# A minibinder against a Comamonadaceae transcriptional regulator

The target was a transcriptional regulator from Comamonadaceae, or possibly one domain of it.

Target sequence: MANTPNPSFIKAISVFGSQAAMARAIGKPAQLINQIKQGERPMPDSWAPLIEEKTAALGSTVFCEALAPAVNWGYLRRAGQALLQRNPAPELAQPTPVGEEVRHG

Starting binder sequence: SGLTLEDVISYGYRIAKKLVAGLSRKAAKEIFREYEREVKEARKIKDSEEGVFFLLRAMEPIARKAHAN

Folding the sequences together gives this model.
Amino acid sequence: MANTPNPSFIKAISVFGSQAAMARAIGKPAQLINQIKQGERPMPDSWAPLIEEKTAALGSTVFCEALAPAVNWGYLRRAGQALLQRNPAPELAQPTPVGEEVRHG
Amino acid sequence: SGLTLEDVISYGYRIAKKLVAGLSRKAAKEIFREYEREVKEARKIKDSEEGVFFLLRAMEPIARKAHAN
Repeated sequence: MANTPNPSFIKAISVFGSQAAMARAIGKPAQLINQIKQGERPMPDSWAPLIEEKTAALGSTVFCEALAPAVNWGYLRRAGQALLQRNPAPELAQPTPVGEEVRHG
Repeated sequence: SGLTLEDVISYGYRIAKKLVAGLSRKAAKEIFREYEREVKEARKIKDSEEGVFFLLRAMEPIARKAHAN
């Protein structure tokens, strides 16, 4: 069993500049970031949106799909887009296990 | 594999931040307070999938309130 560090998580550290900088930016202990970098534990999938947001603000986006590929980000992005529209479409009915087929992001 | 409540909470916070962009500080604070309240309710739900659905549905009126400002 390989607890190989996720290359996208490693890239995120580089975008922030250091483990300490990343810890401050995403509000997580630097020790935990180091453990994930070393492959000692997996990155929690729920960290992905904040990492994406903060790396985007720094000009070199690391995407949720790369950070946490098992999560149905397509559904969440469609749901979020509907919520952001004034008078959102009624497509926000339920999660779907099928990945998105049309995606802009 | 799929969606956990924590995934939805984290993503929902990002959406709430976008919804409040351009609102007054007071209105933004109210939207975030309402979001956090619904997160607390979602976490009380034992079944993870039910909690996910609850929070996504609860975000609809939050979004409408934000748009009304």

All structures and binding changes here were computed by a predictive model, not measured.

## Helix 1 against the target's helices

Let's talk about D7F. It was predicted to hurt binding badly relative to the starting design, our first baseline. The binder's Asp7, in helix 1, lay against the target's Val71 and near the like charge of its Asp45. Phenylalanine removed that charge, but the complex could no longer be modelled with confidence. The ring may have been too bulky, though there were no reliable new contacts to check that against.

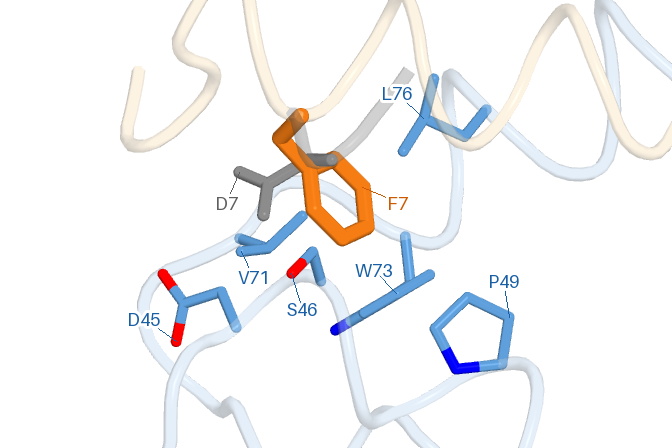
D7F, with the old side chain in gray, the new one in orange, and target residues including Asp45, Val71 and Trp73 in blue. Throughout, dashed lines are the polar contacts of just the one model drawn; the text follows the consensus of the predictions, so the two can differ.

Upon R14V, the complex was predicted to form far more readily, and this design became the baseline. Arg14, in binder helix 1, had made a salt bridge with the target's Glu52 but also sat near the target's Arg77. Valine gave up both and rested on the target's Pro49 and Glu53. The binder's Tyr11 moved too, trading target Pro49, Trp73 and Arg77 for Gly80 and a hydrogen bond to the Leu76 backbone. Compact packing and relief from repulsion probably outweighed the lost salt bridge.

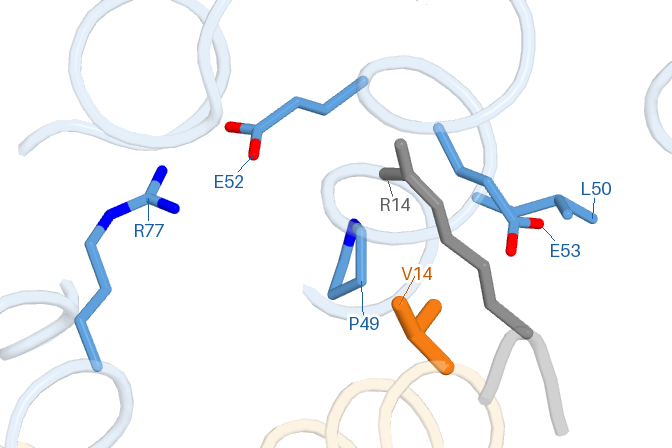
R14V beside the target's Pro49, Glu52, Glu53 and Arg77.

## Helix 3 and the charged residues of helix 1

Taken alone, the V52A design was expected to bind less tightly than the baseline, so it was dropped. Neither valine nor alanine at this position in binder helix 3 kept a consistent contact with the target, so the interface did not explain the loss. Valine may have helped support the binder's own fold.

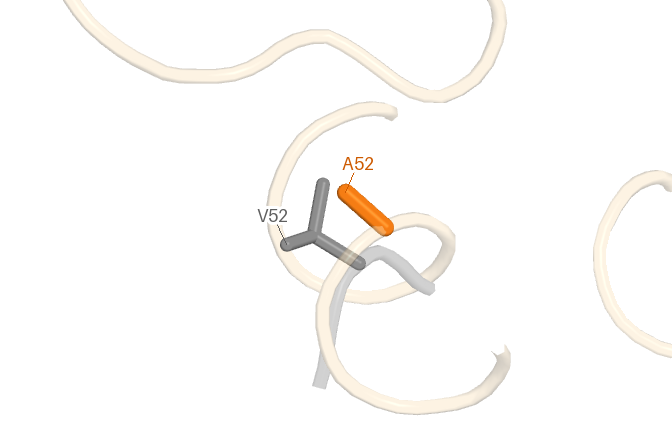
V52A, with no target residue close enough to be drawn.

The thing to know about K17Y is that it greatly weakened the modelled interaction. Lys17, in binder helix 1, lay along the target's Glu53 and formed a salt bridge with it, despite the target's Lys54 nearby. Tyrosine still touched Glu53 but could not pair with its charge, which suggests that the charge was what mattered. Lysine stayed.

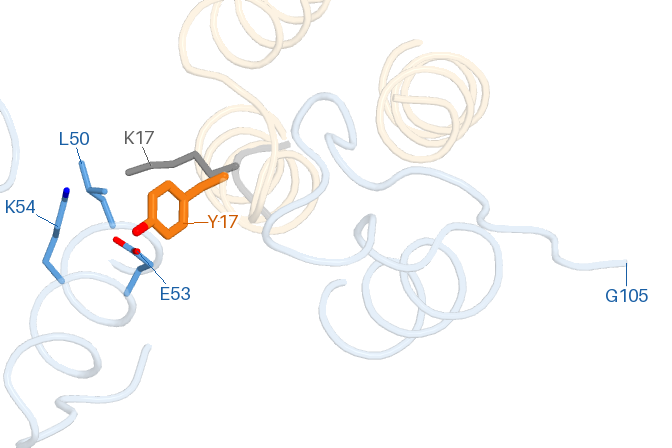
K17Y near the target's Leu50, Glu53 and Lys54.

For predicted binding, E6Q was strongly detrimental, and it was discarded. Glu6, in binder helix 1, only grazed the target's Ser46, and glutamine held no lasting contact. Yet the binder shifted: its Asp7 lost a hydrogen bond to the target's Ser46 backbone, and its Val14 and Lys17 lost their packing against the target's Glu53. Glutamate may have helped to orient the helix.

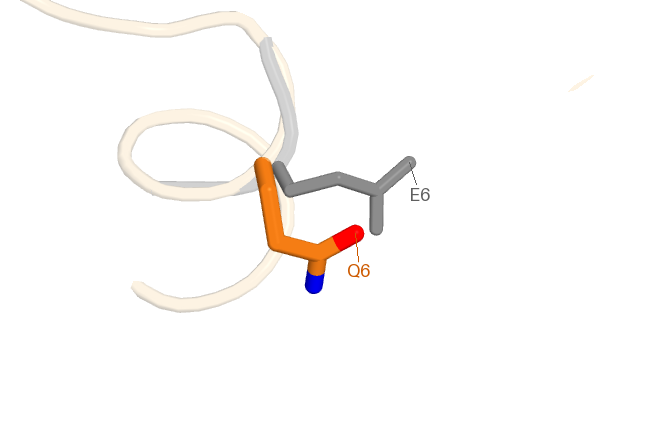
E6Q, with the old binder laid onto the new pose and no target residue near enough to draw.

Next, consider E60G. It made no real difference to predicted binding, and the baseline stood. Glu60, in binder helix 3, leaned on the target's Leu83, which glycine scarcely reached. The pose moved, and the binder's Tyr11 regained the target's Pro49 while a few other contacts lapsed. The glutamate apparently contributed little.

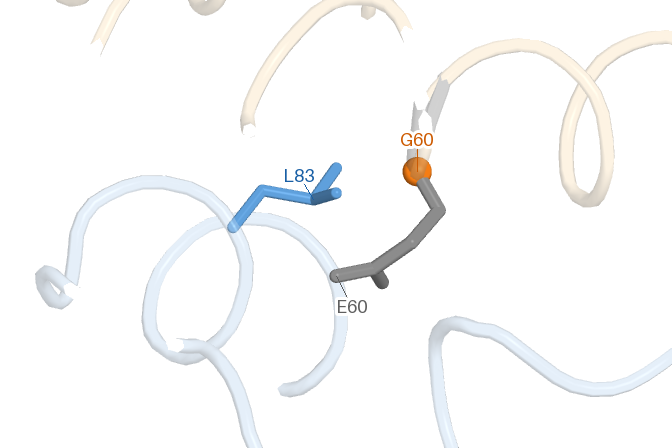
E60G beside the target's Leu83, with the old binder laid onto the new pose.

Upon H67E, the complex was predicted to form far less readily, so histidine stayed. In this baseline His67, at the end of binder helix 3, touched the target's Asn87 and Pro88 and hydrogen-bonded to the Pro88 backbone. With glutamate, no dependable placement emerged. This baseline may have relied on that hold on the target's loop.

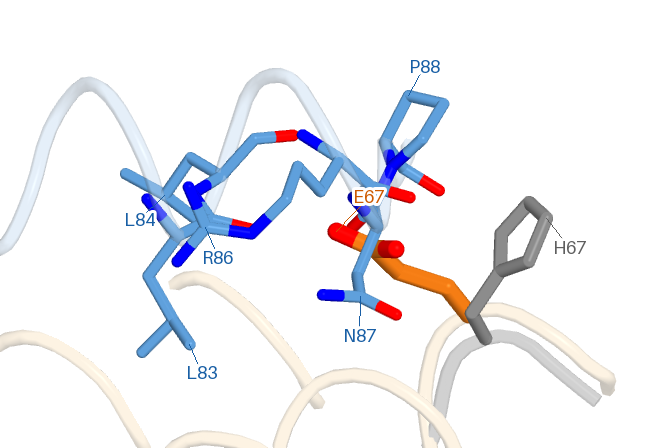
H67E laid onto the earlier design's pose, near the target's Arg86, Asn87 and Pro88.

## Around the target's Leu83, Leu84 and Ser46

On its own, L19F was expected to leave the binder much less tightly bound than the baseline, and it was set aside. Leu19, late in binder helix 1, sat against the target's Leu84; phenylalanine reached both Leu83 and Leu84. The broader contact did not account for the loss, though a rigid ring may have fitted poorly where leucine sat comfortably.

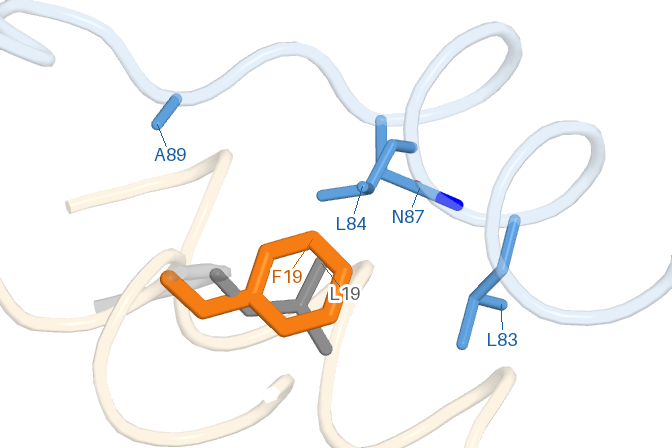
L19F next to the target's Leu83, Leu84, Asn87 and Ala89.

The point about A21V is that it left the modelled interaction essentially alone. Ala21, in the binder loop after helix 1, brushed the target's Ala89, Pro90 and Glu91, whereas valine made no persistent contact. Those glancing touches seemed dispensable, and the baseline was unchanged.

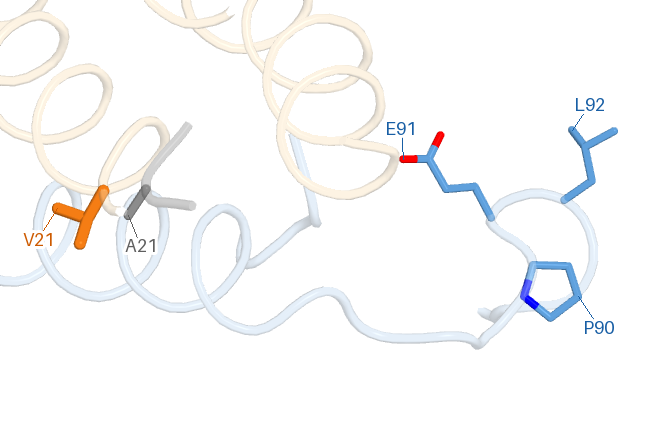
A21V near the target's Pro90, Glu91 and Leu92.

For computed binding, E6Y was severely detrimental, so the binder again kept Glu6. Tyrosine skimmed the target's Ser46 just as glutamate had, but binder Asp7 lost its hydrogen bond to that serine's backbone, and binder Val14 came away from the target's Glu53. Two uncharged replacements of very different size had now done similar damage, pointing to an indirect role for the negative charge.

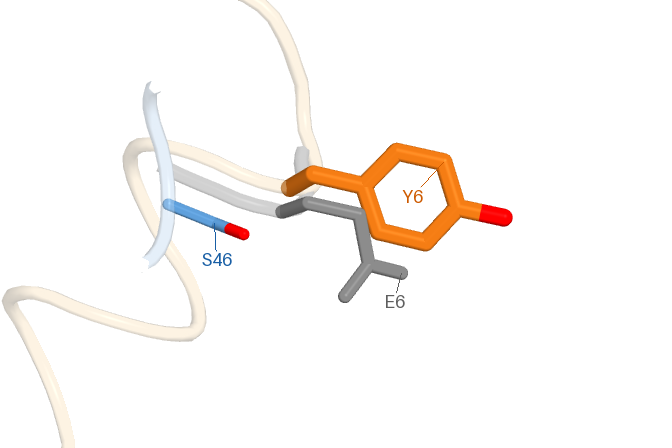
E6Y beside the target's Ser46.

Let's turn to E60A. It left predicted binding about the same and was not carried forward. Alanine made only a faint contact with the target's Leu83, where the binder's glutamate had rested, and the pose shifted. Together with the glycine result, this suggested that position 60 needed neither length nor charge.

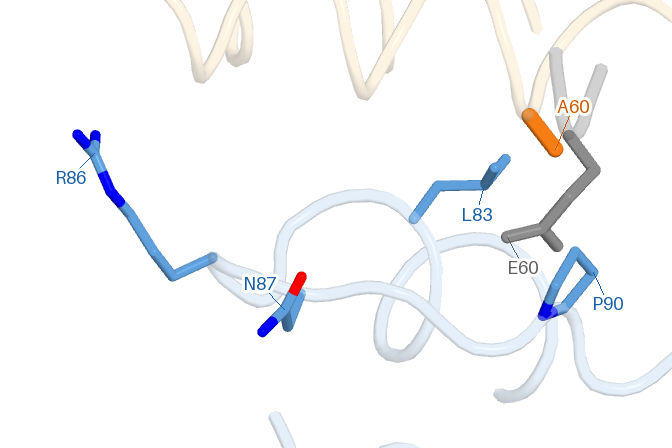
E60A near the target's Leu83, Arg86, Asn87 and Pro90.

Upon D7V, the modelled complex formed much more readily, making D7V/R14V the baseline. The binder's Asp7 had touched the target's Val71 and hydrogen-bonded to its Ser46 backbone, at the price of sitting near its Asp45. Valine lost that bond but nestled against all three residues and the target's Trp73. Removing the repulsion probably helped, but phenylalanine had also removed it and fared badly, albeit before R14V. The site seemed to suit a small hydrophobic side chain.

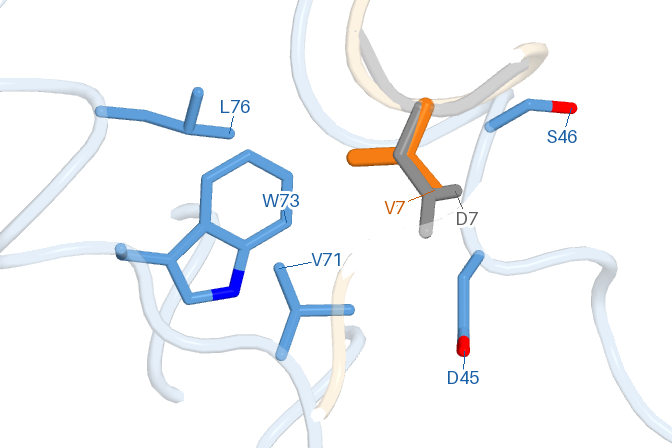
D7V among the target's Asp45, Ser46, Val71 and Trp73, with the old binder laid onto the new pose.

By itself, K18R gave a design expected to bind about as tightly as the baseline, and it was not adopted. Lysine and arginine at this position in binder helix 1 both lay against the target's Leu84. Each has a long aliphatic stem, which presumably served equally well against a leucine.

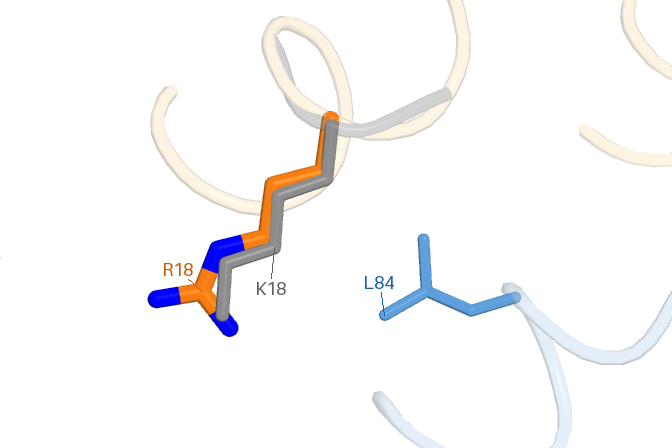
K18R beside the target's Leu84.

## Along helix 3 and the middle of helix 1

The thing to know about F53R is that it left the predicted interaction much as it was. In this baseline Phe53, in binder helix 3, had no stable contact with the target, and arginine gained none. That probably explains why so drastic a change in chemistry passed unnoticed. Phenylalanine remained.

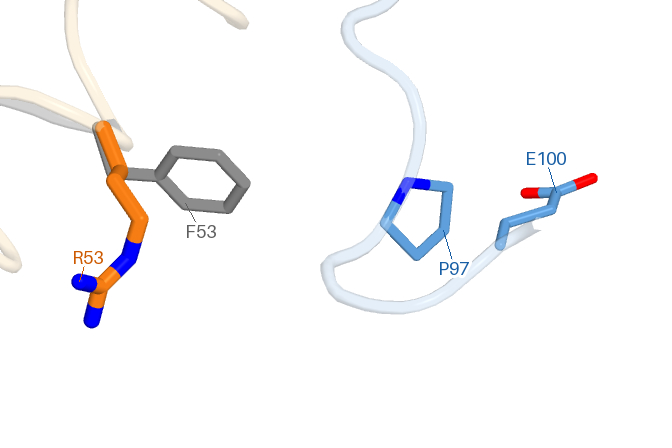
F53R with the target's Pro97 and Glu100.

For predicted binding, H67E on the D7V/R14V baseline was roughly neutral, and it was not kept. Here the binder's His67 lay along target Leu84, Gln85 and Arg86, with backbone-mediated hydrogen bonds to Leu83 and Arg86. Glutamate retained only a contact with Arg86, but the binder's Arg64 picked up hydrogen bonds to the target's Leu83 and Gln85 backbones and touched its Pro88. The same edit had been very costly before D7V. Arg64 may have compensated, and firmer seating at Val7 may have made the histidine less necessary.

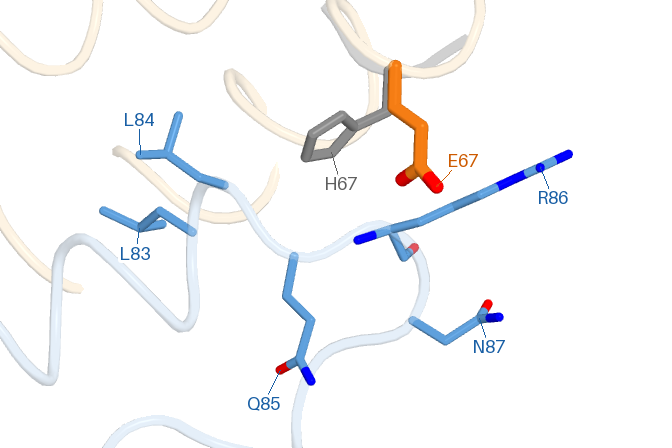
H67E beside the target's Leu83, Leu84, Gln85 and Arg86.

Then there was V14L. It did not appreciably change predicted binding, so valine stayed. The binder's Val14 touched the target's Pro49 and Glu53; leucine kept only Glu53, and binder Tyr11 lost its contact with the target's Gly80. Either aliphatic residue seemed adequate, consistent with the earlier gain having come largely from removing arginine.

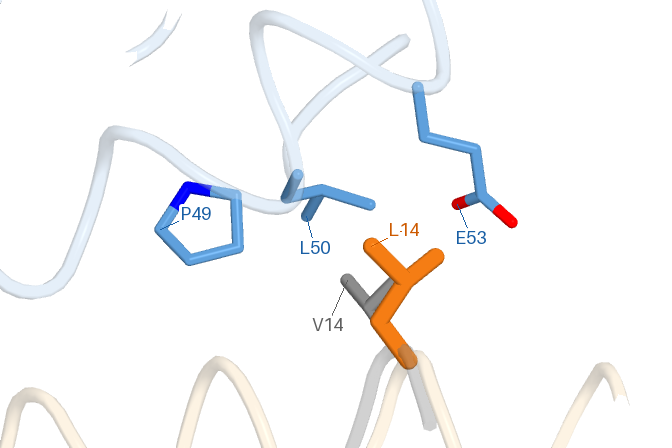
V14L near the target's Pro49, Leu50 and Glu53.

## The interface as a whole

The best design overall was D7V/R14V, which had a confidently modelled interface and was predicted to bind far better than the start.

Final binder sequence: SGLTLEVVISYGYVIAKKLVAGLSRKAAKEIFREYEREVKEARKIKDSEEGVFFLLRAMEPIARKAHAN

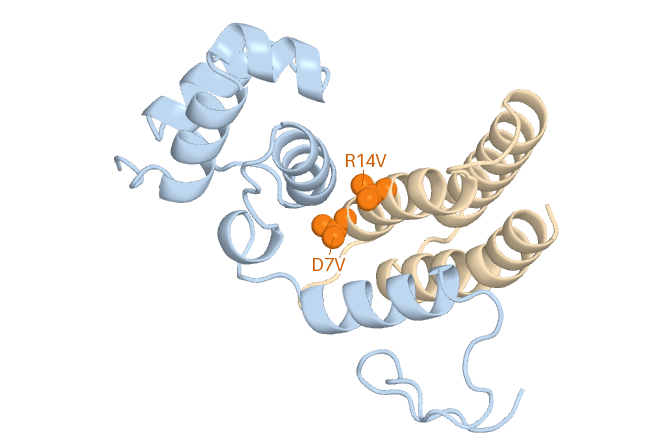
The final complex, with the target in pale blue, the binder in pale orange, and the side chains changed by D7V/R14V as orange spheres.

The predictions favored a binder whose helix 1 offered aliphatic side chains at two places: valine at position 7, against the target's Asp45, Ser46, Val71 and Trp73, and valine or leucine at position 14, by the target's Glu53. They also favored keeping the binder's Lys17 for its salt bridge to that glutamate, its Leu19 against the target's Leu84, and its Glu6 and Val52, although those two made little or no direct contact.

The binder's Leu3, Ser10, Tyr11, Ile15, Leu56, Met59 and Ala63 supplied much of the remaining modelled interface, but were never varied. Binder positions 18, 21, 53 and 60 tolerated the edits tried, while histidine was the safer choice at 67, where glutamate was tolerated only alongside Val7.

What the predictions disfavored in the binder was a charge placed beside a like charge at 7 or 14, loss of the charge at 6 or 17, an aromatic ring at 7 or 19, and trimming Val52 to alanine.